The target, a DUF4176 domain-containing protein from Listeria grayi: MLTKDALPIGSIVYLKKSLKKIMITGRLIIDSEKEEQVVFDYSGCEYPKGVVDETILAFNQEDITDVRYRGYSDDDEEELIKRMMEWQEEELGLKQQEEASELEL

The starting antibody Fv: VH: DVQLQESGPSLVKPSQTLSLTCSVTGDSEDTDFVSWIRKFPGNRLEYMGYVFLYIVKFYNPSLKSRISITRDTSKNQYYLDLNSVTTEDTATYYCANRTAKYWGQGTLVTVSA VL: DIVLTQSPATLSVTPGNSVSLSCRASQSVSNRLHWYQQKSHESPRLLIKYANELVSGIPSRFSGSGSGTDFTLSINSVETEDFGMYFCQQSYSFPKTFGGGTKLEIK

The site centered on a helical stretch of the target, with hydrophobic L80, M84 and W87 beside R83 and the acidic E86, E89 and E90. Strand residues R27 and I30 and loop residues L28, Q37, E91 and L94 lay around it. Below, antibody residues carry HC (heavy chain) or LC (light chain), numbered sequentially along each chain, and unprefixed residues are the target's. All structures and binding outcomes were computed, with nothing measured experimentally.

The first mutant paired HC V56L with LC F94L and was predicted to bind worse than the starting design, which remained the reference. HC V56 had rested against L28, I30 and W87, while LC F94 only grazed Q37. A longer side chain may have crowded the HC site, but the mutant had no reliable pose and neither substitution was tested alone.

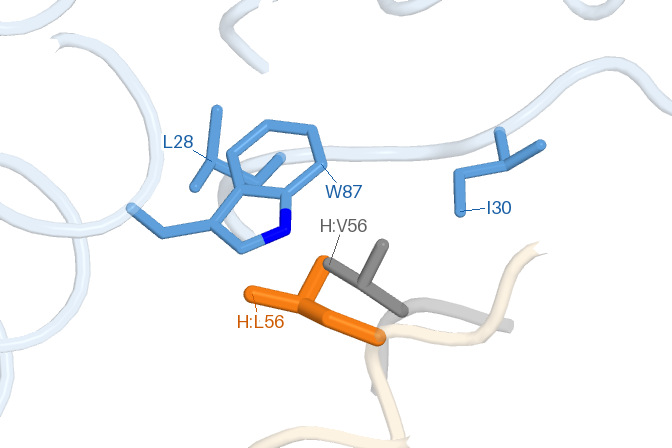
HC V56L near L28, I30 and W87, with the old side chain gray, the new one orange and target residues blue. Here and below, any dashes link polar atoms that lie close in one sampled model; some don't hold up in repeat predictions, and the text doesn't count them.

HC Y50L lowered predicted affinity. The tyrosine had hydrogen-bonded to W87 and packed against both W87 and E91. The mutant could not be placed with confidence, but leucine lacks both the ring and the hydroxyl, a plausible reason for the loss.

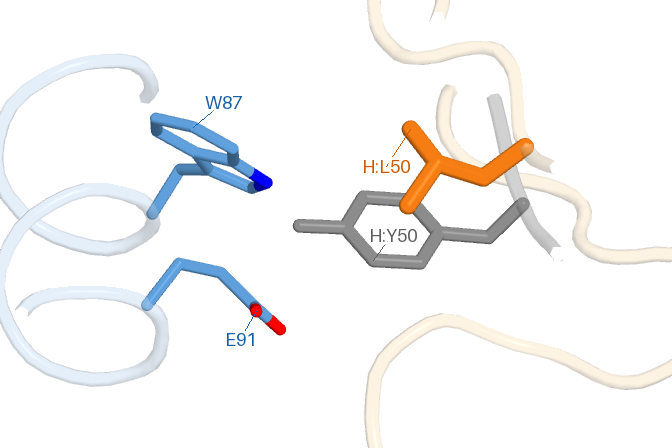
HC Y50L beside W87 and E91.

With HC Y50K, predicted binding was also weaker. Lysine might in principle pair with E91, yet no dependable pose emerged. A positive charge apparently could not replace the tyrosine's fit against W87.

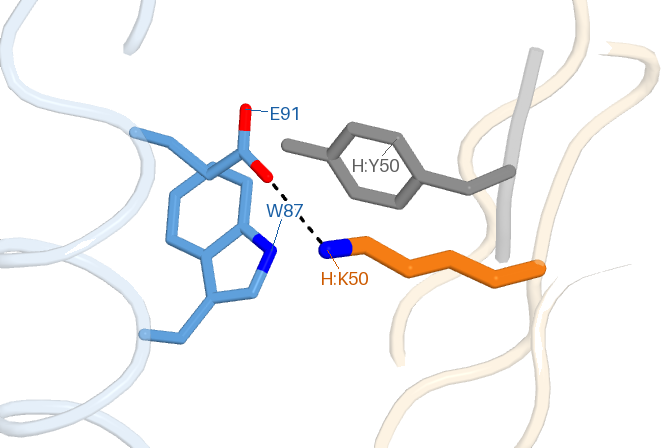
HC Y50K beside W87 and E91.

LC R32Y with LC Y92D was predicted to destabilize the complex. LC R32 had donated hydrogen bonds to the backbone of E89 and E90, LC Y92 had hydrogen-bonded to E98, and both had leaned on L94. The new geometry was uncertain, but removing a positive charge and adding a negative one probably suited this acidic stretch poorly.

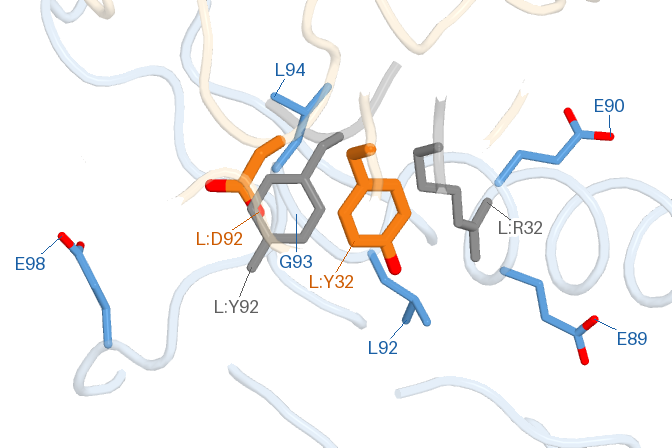
LC R32Y and LC Y92D with E89, E90, L94 and E98.

The HC D32E and HC L53T mutant was less likely to bind, by the model. HC D32 had formed a salt bridge with R83, and HC L53 had covered L80 and M84. Glutamate keeps the charge at a longer reach, while threonine offers less hydrophobic surface. Either could have hurt, and there was no trustworthy pose to tell them apart.

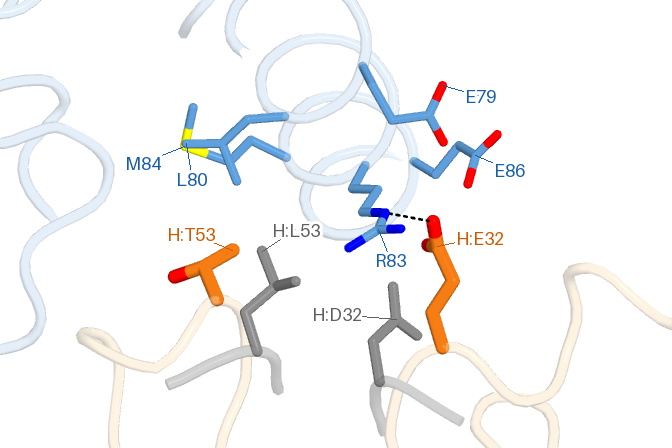
HC D32E and HC L53T with L80, R83 and M84.

HC Y54W together with HC F58L was predicted to bind better, and this mutant became the reference. HC Y54 had made no consistent contact, whereas the larger tryptophan reached L80. HC L58 kept Q37 but gave up the phenylalanine's packing on V39 and W87. Nearby, HC I55 settled against M84, and HC Y50 lost its packing on E91. Better coverage of the helix's hydrophobic face could explain the gain, though neither substitution can be credited separately.

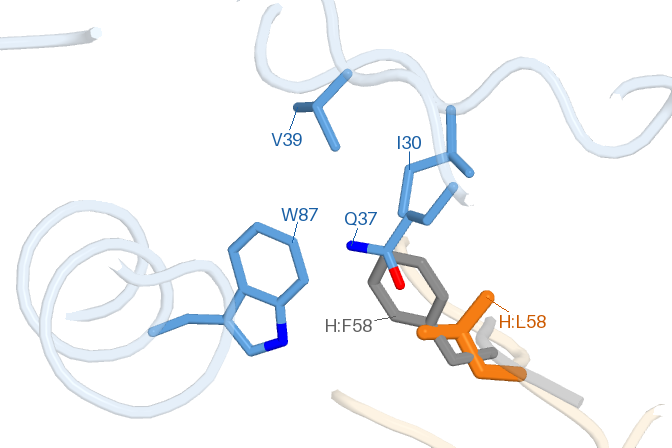
HC F58L among I30, Q37, V39 and W87.

Combining HC Y50K and LC R32Y made predicted binding far weaker than that of the new reference. The substitutions removed the side chains that hydrogen-bonded to W87 and to the backbone of E89 and E90, and no convincing pose was found. The outcome agreed with that of HC Y50K alone, leaving the share due to LC R32Y unknown.

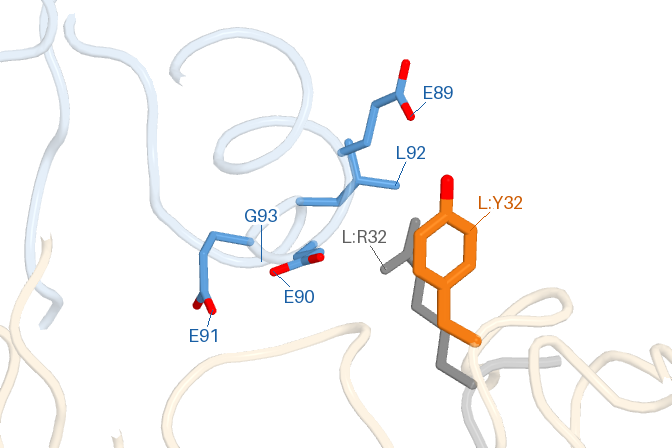
LC R32Y beside the target stretch from E89 to G93.

HC R98K left predicted affinity about the same and was not carried forward. In the reference, the arginine only brushed E90 and E91, and the lysine made similarly light contact with E86. HC Y50 gained a hydrogen bond to E91 and LC R32 a salt bridge to E90, while HC F33 lost its packing on E91. Either cation seemed acceptable near these glutamates.

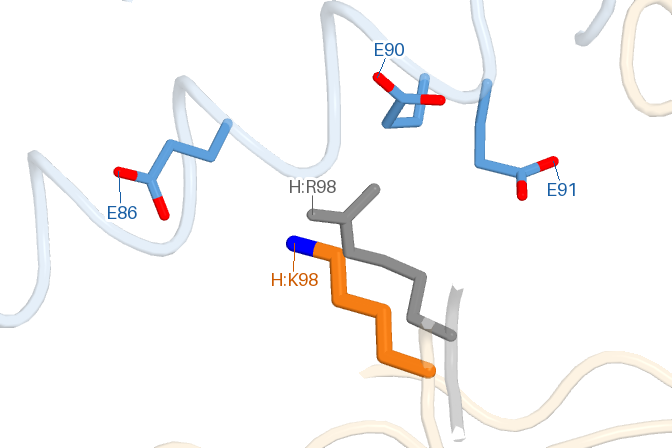
HC R98K with E86, E90 and E91.

HC I55Y was predicted to stabilize the complex and was kept in the reference. Isoleucine had packed against L28 and M84, whereas tyrosine hydrogen-bonded to the backbone of R27. HC Y50 also gained packing and a hydrogen bond with E91. These additions presumably outweighed the lost packing and a new like-charge approach between HC D32 and E86.

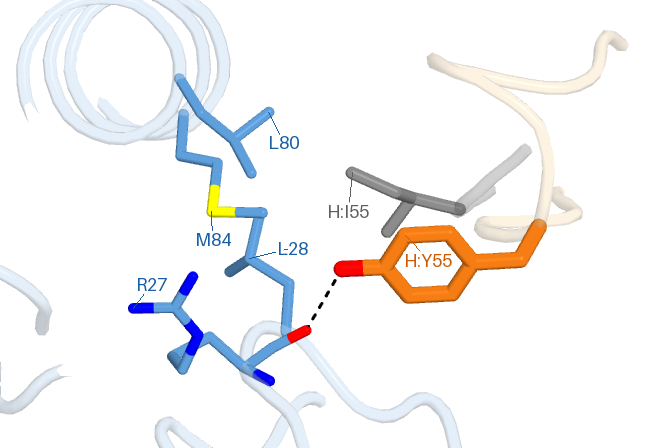
HC I55Y with R27, L28, L80 and M84.

At the same position, HC Y55N was predicted to bind worse. Asparagine bonded to the backbone of L28 instead of R27. Elsewhere, HC L58 gained L94, HC K64 bonded to the K34 backbone and the HC D32 approach to E86 disappeared, while HC F33 lost E91. These mixed shifts did not clearly explain the result, although tyrosine's reach or ring may have mattered.

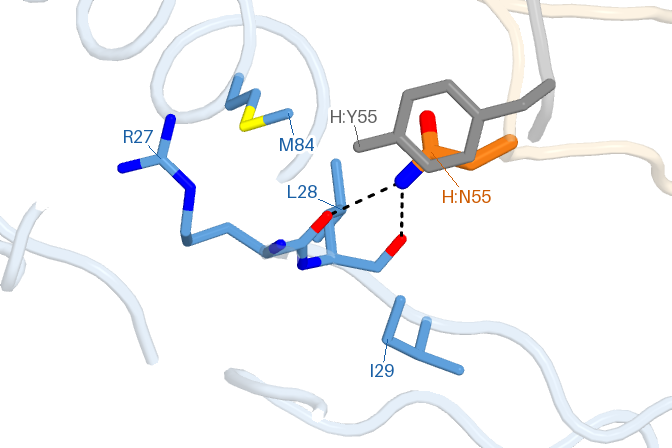
HC Y55N with R27, L28, I29 and M84.

For HC L53M plus HC R98Y, predicted affinity was much lower. Methionine held L80 but lost M84. HC Y98 packed against E90 and hydrogen-bonded to E91, replacing the salt bridge that arginine made to E90 in this reference. LC Y50 picked up E90, while HC F33 lost E91 and HC L58 lost W87. Poorer coverage of M84, the missing charge, or both could have been responsible.

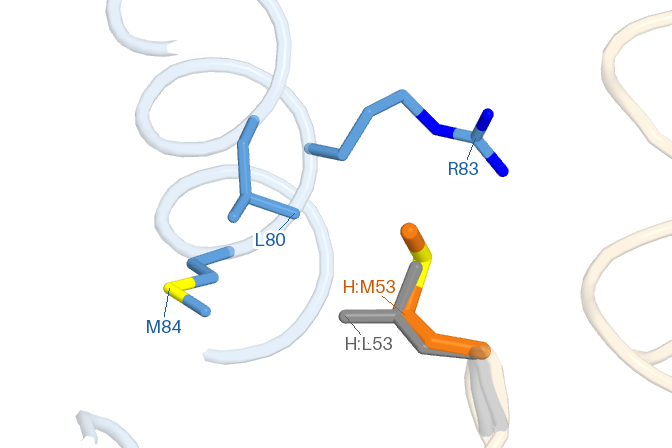
HC L53M against L80, R83 and M84.

HC F33L gave stronger predicted binding and became part of the reference. The phenylalanine had packed against W87 and E91, while leucine scarcely reached W87, so direct contacts did not explain the gain. The smaller residue may have let its neighbors settle: HC Y55 met M84, HC L58 traded W87 for L94, HC R98 formed a salt bridge with E86, and HC D32 no longer sat close to that glutamate.

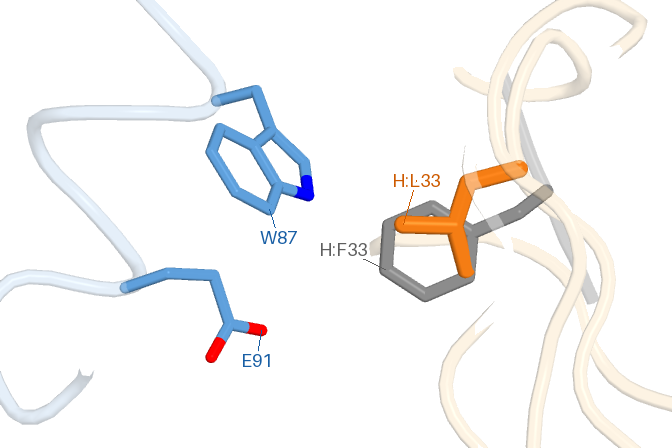
HC F33L beside W87 and E91.

By the model, HC Y55Q was less likely to bind. Glutamine hydrogen-bonded to the backbone of both R27 and L28 but lost the tyrosine's packing on M84, and HC E29 came against R83. As with asparagine, backbone hydrogen bonds without the aromatic ring appeared insufficient.

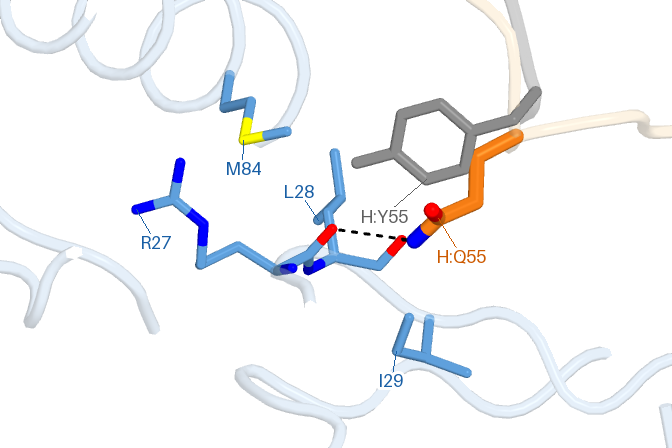
HC Y55Q with R27, L28, I29 and M84.

HC L53Y was predicted to destabilize the complex severely. Leucine had lain against L80 and M84, whereas tyrosine lay against L80 and R83, and a new salt bridge from HC E29 to R83 did not compensate. Methionine here had also lost M84, suggesting that leucine's branched shape fitted this patch particularly well.

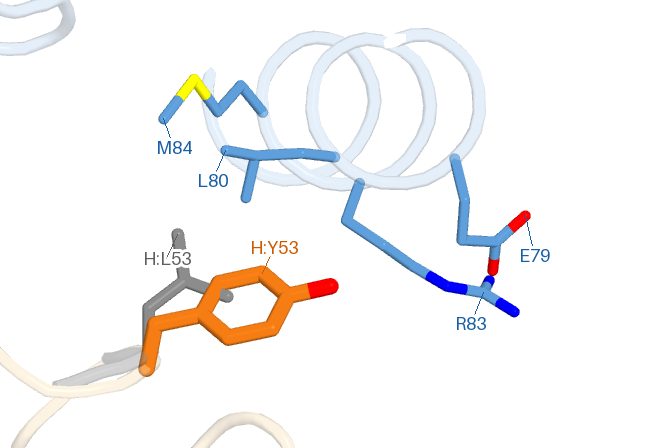
HC L53Y with E79, L80, R83 and M84.

HC Y55T with HC V56I was predicted to bind far worse, leaving the reference unchanged. Threonine only skimmed R27 and L28, losing both the backbone hydrogen bond and the M84 packing. HC I56 kept I30 and W87 and added L28. Loss of the tyrosine was a likely contributor, given the other substitutions there, but a cost from HC V56I could not be excluded.

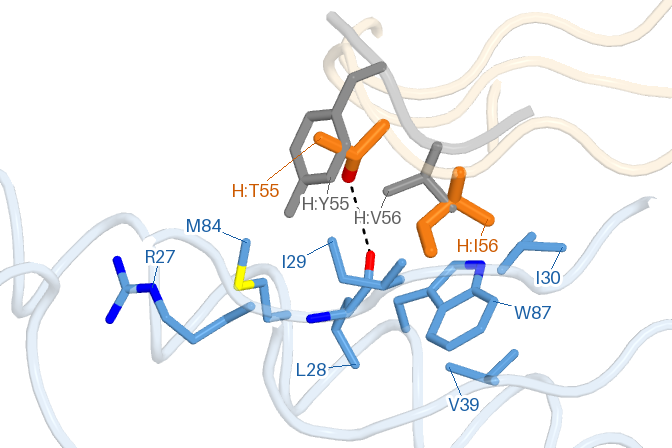
HC Y55T and HC V56I with R27, L28, I30, M84 and W87.

The best design overall carried HC F33L, HC Y54W, HC I55Y and HC F58L: VH: DVQLQESGPSLVKPSQTLSLTCSVTGDSEDTDLVSWIRKFPGNRLEYMGYVFLWYVKLYNPSLKSRISITRDTSKNQYYLDLNSVTTEDTATYYCANRTAKYWGQGTLVTVSA VL: DIVLTQSPATLSVTPGNSVSLSCRASQSVSNRLHWYQQKSHESPRLLIKYANELVSGIPSRFSGSGSGTDFTLSINSVETEDFGMYFCQQSYSFPKTFGGGTKLEIK

It was predicted to bind far better than the starting Fv, with moderate confidence in the modelled interface.

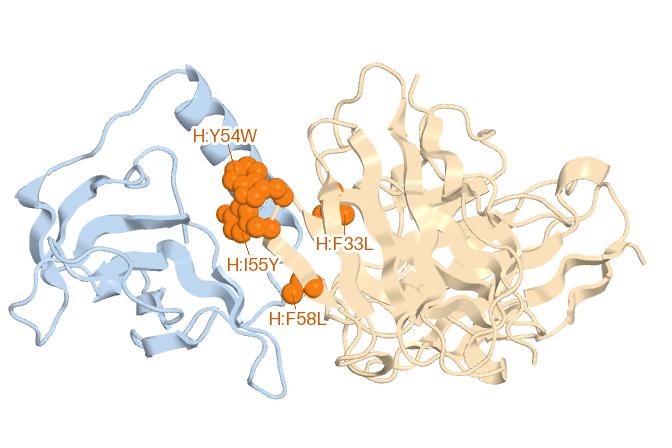
The whole final complex, with the target pale blue, the antibody pale orange and side chains that differ from the start as orange spheres.

For this target, the predictions favored a hydrophobic, aromatic CDR-H2 spread over L80, M84 and W87. That meant HC F52 on the helix, leucine at HC 53 spanning L80 and M84, and tyrosines at HC 50 and HC 55, each combining ring packing with hydrogen bonding. HC W54 and HC L58 were favored as a pair, HC V56 covered I30 and W87, and leucine was preferred to phenylalanine at HC 33.

Around that core, the favored design matched the target's charges, with HC D32 at R83, LC K96 at E91, LC R32 on the backbone of E89 and E90, and a cation at HC 98, where lysine did about as well as arginine. The predictions argued against leucine or lysine at HC 50, smaller polar residues at HC 55, and tyrosine at HC 53. Enlarging HC V56 or removing positive charge near the glutamates also looked unfavorable, though that evidence came only from paired substitutions.